Antibody variants against a HypC/HybG/HupF family chaperone

The target is a HypC/HybG/HupF family hydrogenase formation chaperone from Vogesella.

Target sequence: MCMGTPMQVVSPGWFSARCRDRDGSLVDIDTRLLGEVAAGQWLLVFTGAARELLDDTRAAHILAAITALEAALAGHYQPEQHFADLHHREPQLPPHLQALLTPTPPSS

Starting antibody Fv, numbered sequentially along each chain: VH: QITLKESGPTLVKPTQTLTLTCTFSGFIMNTASISISWIRQPPGKALEWLALITGFDDKANNPSLKSRLTVTKDTSKNQVVLTMTNMDPVDTATYYCARFDDFIGFDYWGQGTLVTVSS VL: DIQMTQSPSSLSTSVGDRVTITCRASQGVDKYLAWYQQKPGKAPKLLIYEADTLQSGVASRFSGSGSGTDFTFTISSLQPEDVATYFCQQLYKKLLTFGQGTKLEIK

The predicted pose of the binder on its target:
């Protein structure tokens, strides 16, 4: 599955930006396709290169989707077991994934 | 060991075109954060940035000199070339090539070459 | 264009003294500021980047501080080998600009 990763700009450069990845680490991202970027902006990153600017809402949705996909691939996410005894309600995201749907920009 | 060295003429007549070559070694320009710049310093005056180029041919020029400057590279020779047209005595300066890192600045410099523009 | 103004333009002081040089940017440059040392007849040498981070191999007596428009470079105890001209430089805007320099002498 080819899904870009949202990363937030910490330090803009000329043709690159130092960004914060999902794990909190800093990585240098090629920004040549986008031109100038600014600290605090969200970038959709694929293979070390930024593809588009994201708003906060879209960055949060993509981050939540990545987290859910990782849980499913690990074989540990079983939404029916969490909710199976309650009228077959719609599955609820774990609390830490629901927090990703409410964007909180990384602060320095 | 990272090195850069400027080469080219040391005397140029007014209106002529200056061509300087920067030969570098000890690193590869394979990321967007690393580039080679040209910087000049007139005798007794401040440094002035002229232009830069990445390994991917991204370029930037000082806007006040943009019409006079061309920067190119030859990756196979580890060379970056500056061309500056219509030279004038006020362009007399020491010309440096330097490695630019987007987040650090100019971390490695050549020794510089003095270019004198006079009749 | 971001203008970089250094102060003082020259400074004469004694070995062991604390040296302070300031750099003012005409617009905010966040922490994207570097300091260089240049000895006569030599290329500049990078000392400090991101306003306050020492470059590898640079003596700990050198330090920097500031953000936005006002920056300070300090030598905690001047040594004879520190006689040089010092430049600030902004990396915030793509037109890279240098300060005019501060010439540091002993005595």
């Amino acid at each position: 599955m080819c899904m870009g990763t949202p990363m937030q700009v910490v330090s803009p450069g000329w043709f690159s930006a130092r960004c914060r990845d999902r794990d909190g680490s800093l990585v240098d991202i090629d920004t040549r396709l986008l031109g100038e970027v600014a600290a605090g902006q969200w970038l959709l990153v694929f293979t070390g290169a930024a593809r588009e600017l994201l708003d906060d809402t879209r960055a949060a949705h993509i981050l939540a989707a990545i987290t859910a996909l990782e849980a499913a691939l690990a074989g540990h996410y079983q939404p029916e077991q969490h909710f199976a005894d309650l009228h077959h309600r719609e599955p609820q995201l774990p609390p830490h994934l629901q927090a990703l749907l409410t964007p909180t920009p990384p602060s320095s | 060991q990272i090195t850069l060295k400027e080469s080219g003429p040391t005397l140029v007549k007014p209106t002529q075109t200056l061509t300087l070559t920067c030969t570098f070694s000890g690193f590869i320009m394979n990321t967007a954060s690393i580039s080679i710049s040209w910087i000049r310093q007139p005798p007794g005056k401040a440094l002035e940035w002229l232009a830069l180029i990445t390994g991917f041919d991204d370029k930037a020029n000082n806007p006040s000199l943009k019409s006079r400057l061309t920067v190119t590279k030859d990756t196979s020779k580890n060379q970056v070339v500056l061309t500056m047209t219509n030279m004038d005595p006020v362009d007399t300066a020491t010309y440096y090539c330097a490695r630019f890192d987007d987040f650090i600045g100019f971390d490695y410099w050549g020794q510089g070459t003095l270019v004198t523009v006079s009749s | 264009d971001i203008q970089m103004t250094q102060s003082p333009s020259s400074l004469s002081t004694s070995v062991g003294d604390r040296v302070t040089i300031t750099c003012r940017a005409s617009q905010g440059v966040d922490k994207y500021l570097a300091w260089y040392q240049q000895k006569p007849g030599k290329a500049p040498k990078l000392l400090i980047y991101e306003a306050d981070t020492l470059q590898s191999g640079v003596a700990s007596r050198f330090s920097g501080s500031g953000s936005g428009t006002d920056f300070t470079f300090t030598i905690s105890s001047l040594q004879p080998e520190d006689v040089a001209t010092y430049f600030c430089q902004q990396l915030y805007k793509k037109l890279l600009t240098f300060g005019q320099g501060t010439k540091l002498e002993i005595k």

All structures here are computer models, and the effects on binding are predicted from them rather than measured.

What happens with VH D102E, which lengthens a CDR-H3 aspartate that rests against target G13 and W14 and hydrogen-bonds to S16 and the W14–S16 backbone? Predicted affinity increases, and this variant becomes the working design. Glutamate keeps those bonds and also touches target F15, while VL E50 gains a salt bridge to target R18 and VL Y32 a hydrogen bond to the target's P12 backbone. The benefit may come from this resettling more than from length itself.

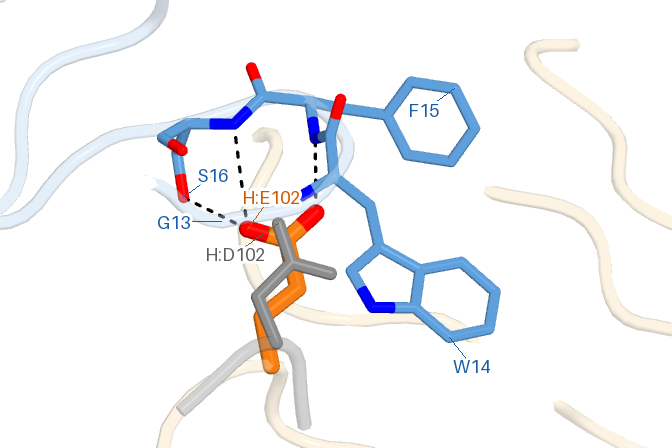
VH D102E is shown with the old side chain in gray, the new one in orange, and target G13, W14, F15 and S16 in blue. In every panel, a dashed line is a polar contact in that particular model; the discussion ignores those that don't recur across predictions.

VH F103 lies against target S11, G13, A17, R18 and D28, and VL K94 in CDR-L3 against target W14. How do VH F103Y and VL K94M fare together? They come out behind in the prediction. Tyrosine hydrogen-bonds to target S16, D28 and nearby backbone but leaves S11, while methionine adds contact with F15. Burying a hydroxyl may cost more than its bonds repay, though either mutation could be responsible.

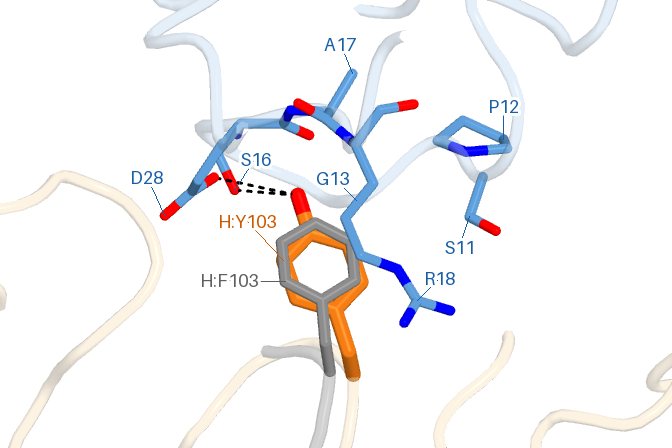
VH F103Y is shown with target S11–G13, S16–R18 and D28.

In CDR-H2, VH D58 touches target F15 and forms a salt bridge with R32 on a target helix, while VL K93 only grazes target W14. What if both become hydrophobic, through VH D58I and VL K93L? The predicted loss is large. No reliable bound arrangement emerges, so removal of the salt bridge is only a plausible cause.

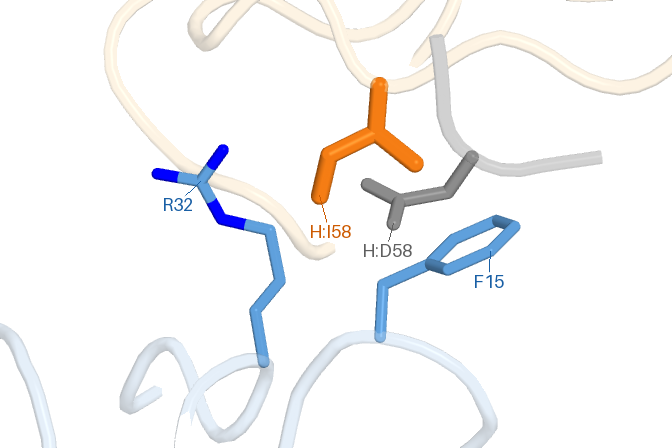
VH D58I appears beside target F15 and R32.

Nearby, VH F56 also leans on target R32. What does the larger ring of VH F56W do? Computed binding goes down sharply. Tryptophan still meets target R32, but VH A32, VH A60 and VL Y32 lose contacts with target D30, W14 and P12, respectively. The added bulk probably shifts the wider interface.

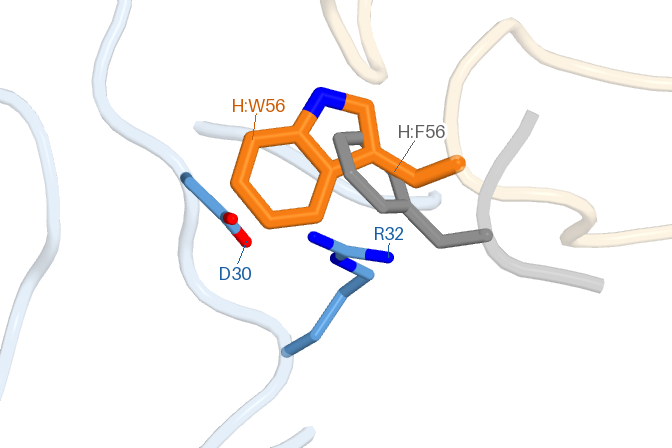
VH F56W is drawn with target D30 and R32.

In CDR-L3, VL L95 brushes target W14 and VL L96 sits against it. What comes of shrinking both with VL L95T and L96A? The result is a predicted gain, and both mutations join the working design. Each new residue only skims target W14, but VL K93 now forms a salt bridge with target E36. Smaller side chains may let the loop settle differently, although their contributions cannot be separated.

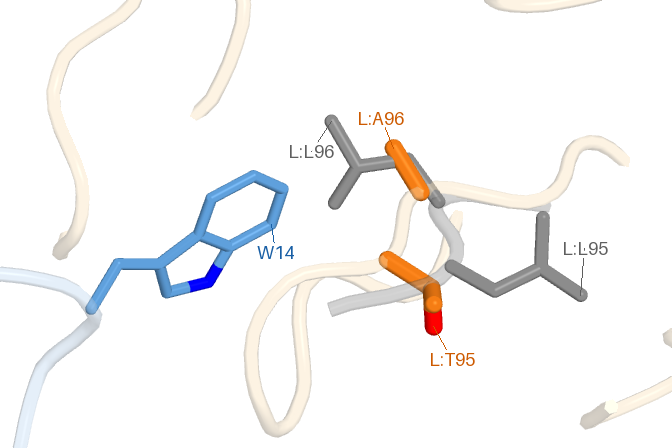
VL L95T and L96A are shown near target W14.

VH S33 in CDR-H1 hardly reaches target S16 and D28. How does VH S33R compare? It comes out ahead in the prediction and is carried forward. Arginine forms a salt bridge with D28 on a target strand, while VH F103 trades contact with target D28 for P12. A long, positive side chain seems to suit an acid that serine left unpaired.

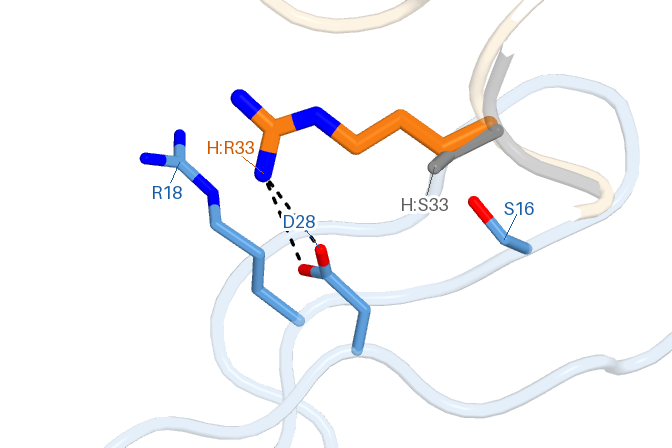
VH S33R appears with target S16, R18 and D28.

Suppose VH R33H replaces that partner of target D28, while VH F103I replaces the ring spanning target S11–G13, A17 and R18. What follows? Predicted affinity decreases steeply. Histidine offers target D28 a hydrogen bond in place of the salt bridge, isoleucine touches only target S11, and VL E50 loses its bridge to target R18. Reduced packing and lost charge pairs probably both contribute.

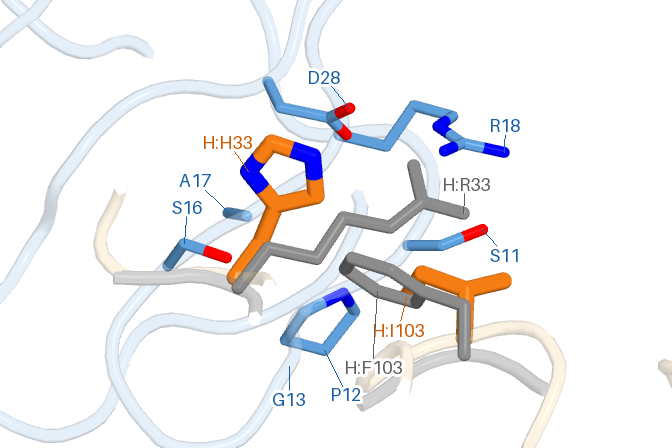
VH F103I and R33H are drawn with target S11–G13, S16–R18 and D28.

What about VH R33G with VH E102L, changing both the arginine paired with target D28 and the glutamate bonded to the target's W14–S16 backbone? This variant falls far behind in the prediction, and its placement on the target is too uncertain to describe. Neither new side chain can make the old polar interactions, which is a likely explanation.

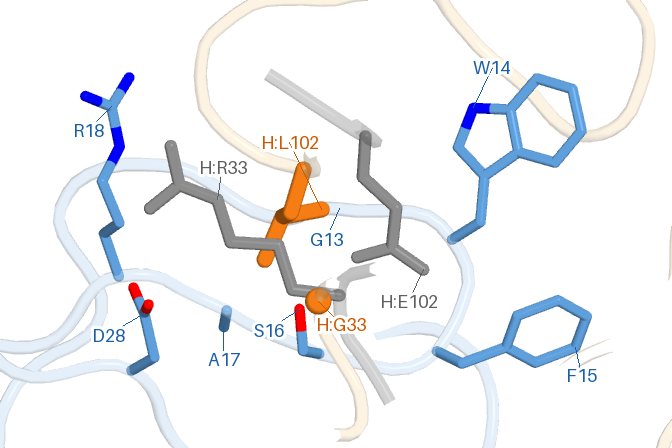
VH E102L and R33G are overlaid on the working design's pose, beside target G13–R18 and D28.

VH D58G removes the side chain meeting target F15 and R32, and VL L91E alters a CDR-L3 residue whose backbone bonds to target W14. Where does this pair land? Computed binding goes down. The glutamate keeps that backbone bond and adds packing against target W14, but glycine forfeits the salt bridge to R32. A new backbone bond from VH F56 to target R32 may be too little compensation, or the added charge may sit poorly beside tryptophan.

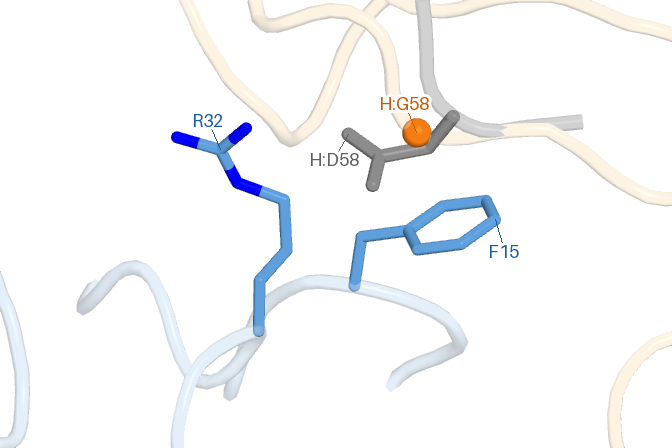
VH D58G is shown with target F15 and R32.

How does the prediction respond to VL K93Y, which replaces the lysine paired with target E36? It hardly moves, and the working design keeps lysine. Tyrosine lies against target G13, W14 and E36 and hydrogen-bonds to the E36 backbone, apparently making up for the salt bridge.

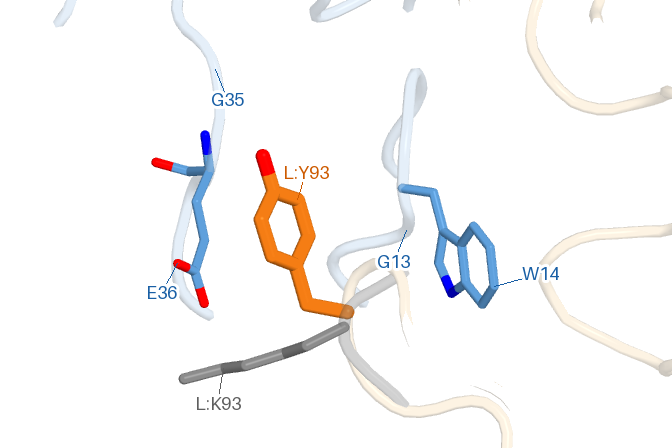
VL K93Y appears with target G13, W14, G35 and E36.

What if VH R33N alone puts a neutral amide where arginine pairs with target D28? There is a predicted loss. Asparagine scarcely reaches target S16 or D28, and although VH F103 regains contact with that aspartate, the salt bridge is gone. This supports a role for arginine's reach and charge.

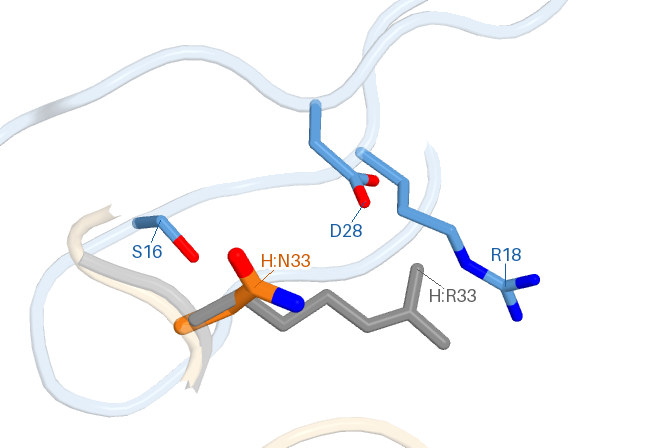
VH R33N is drawn beside target S16, R18 and D28.

VH E102 touches target G13–F15 and bonds to S16 and the W14–S16 backbone. What does returning to aspartate with VH E102D do now? Predicted affinity is about the same, and glutamate stays. Aspartate keeps the hydrogen bonds, and as it leaves target F15, VH L52 picks up that contact. Glutamate's earlier advantage seems to depend on the surrounding residues.

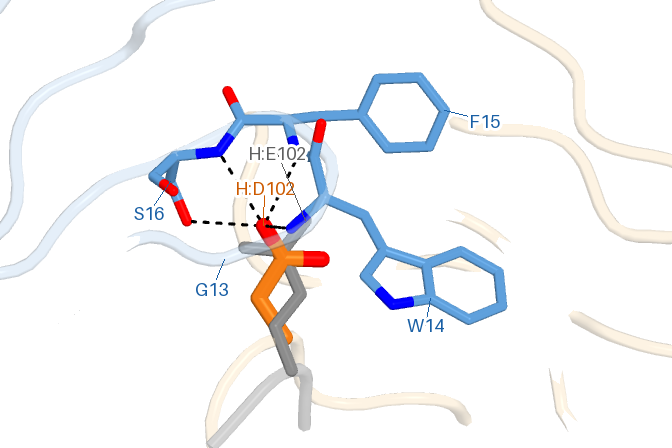
VH E102D is shown with target G13, W14, F15 and S16.

VL K94 now rests on target W14 and F15. What does an aromatic ring do there, in VL K94F? Computed binding is essentially unchanged, so the mutation is set aside. Phenylalanine keeps both contacts and adds target E36, suggesting that packing matters more than charge here.

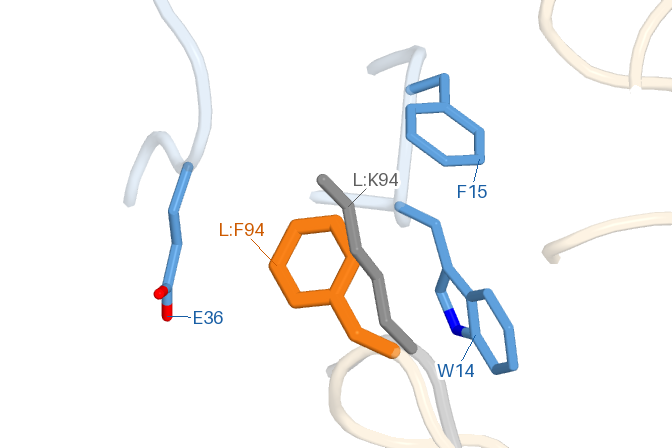
VL K94F appears beside target W14, F15 and E36.

What happens when VH R33S and VH F56Y change the partners of target D28 and R32 together? Predicted affinity decreases. Tyrosine still leans on target R32, but serine gives up the bridge to D28. Given the earlier comparison of serine with arginine, that could explain the result, leaving the hydroxyl's effect unclear.

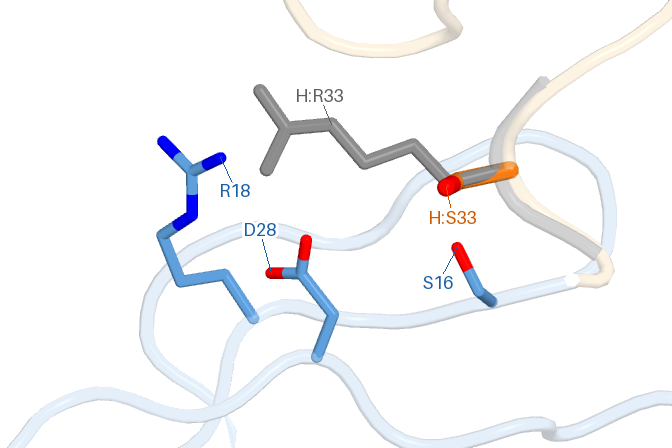
VH R33S is drawn with target S16, R18 and D28.

How does VH E102Y fare, placing a ring where the carboxylate bonds to target W14–S16? It brings a large predicted loss. Tyrosine touches target G13, S16 and A17 and bonds to the R18 backbone, but the original hydrogen bonds disappear, and VH F103 leaves target P12 and G13. This loop seems to favor a carboxylate that can accept bonds from its backbone amides.

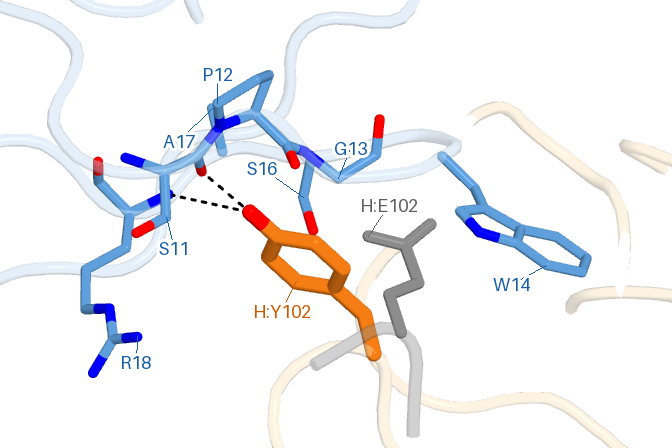
VH E102Y is shown with target S11–W14 and S16–R18.

VH F56 rests against positively charged target R32, so what does an acid do there, in VH F56E? The variant comes out behind in the prediction. Glutamate makes a salt bridge and a backbone hydrogen bond to target R32, while VH F103 loses target P12. These contacts do not readily explain the loss; perhaps the ring's packing is worth more than another charge pair beside VH D58.

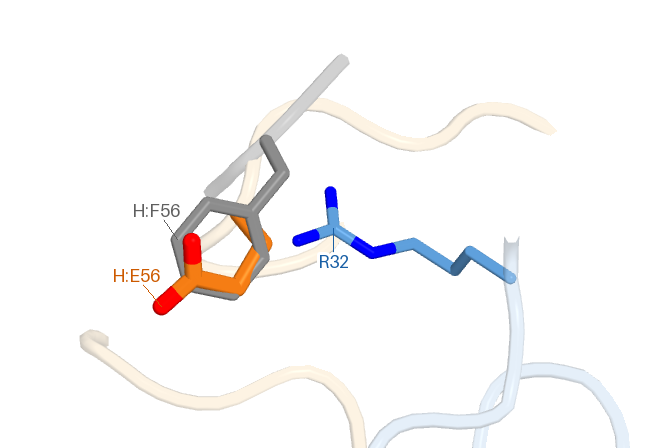
VH F56E appears beside target R32.

The best design overall carries VH S33R and D102E with VL L95T and L96A. Its predicted binding is far better than that of the starting design, with moderate confidence in the modelled interface.

Final sequence: VH: QITLKESGPTLVKPTQTLTLTCTFSGFIMNTARISISWIRQPPGKALEWLALITGFDDKANNPSLKSRLTVTKDTSKNQVVLTMTNMDPVDTATYYCARFDEFIGFDYWGQGTLVTVSS VL: DIQMTQSPSSLSTSVGDRVTITCRASQGVDKYLAWYQQKPGKAPKLLIYEADTLQSGVASRFSGSGSGTDFTFTISSLQPEDVATYFCQQLYKKTATFGQGTKLEIK

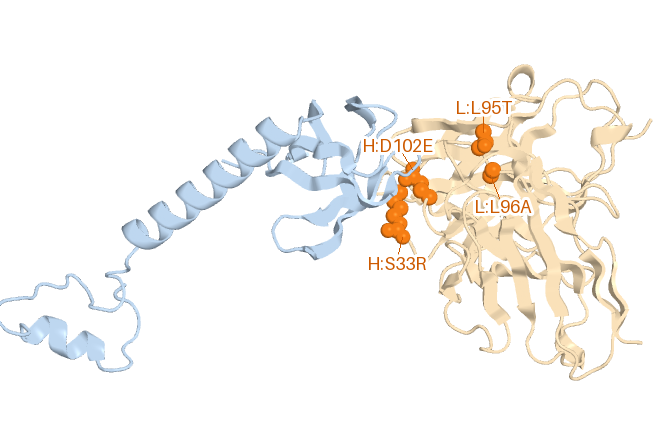
The whole final complex is shown with the target in pale blue, the binder in pale orange, and side chains that differ from the start as orange spheres.

What, then, does this target want from a binder? The predictions favor an acid at VH 102, either glutamate or aspartate, to hold the target's W14–S16 backbone, and phenylalanine at VH 103 to cover the adjoining strands. Around these they favor complementary charges: VH R33 for target D28, VH D58 for target R32 and VL E50 for target R18, though only the first was tested alone. Phenylalanine at VH 56 suits target R32, while VH W49, L52 and F100 pack around target W14.

In CDR-L3, the predictions favor the smaller pair at VL 95 and 96, and accept tyrosine at VL 93 or phenylalanine at VL 94 in place of lysine. They argue against losing the acid at VH 102, shortening VH R33, or putting tryptophan or glutamate at VH 56, even when the replacement makes new bonds of its own.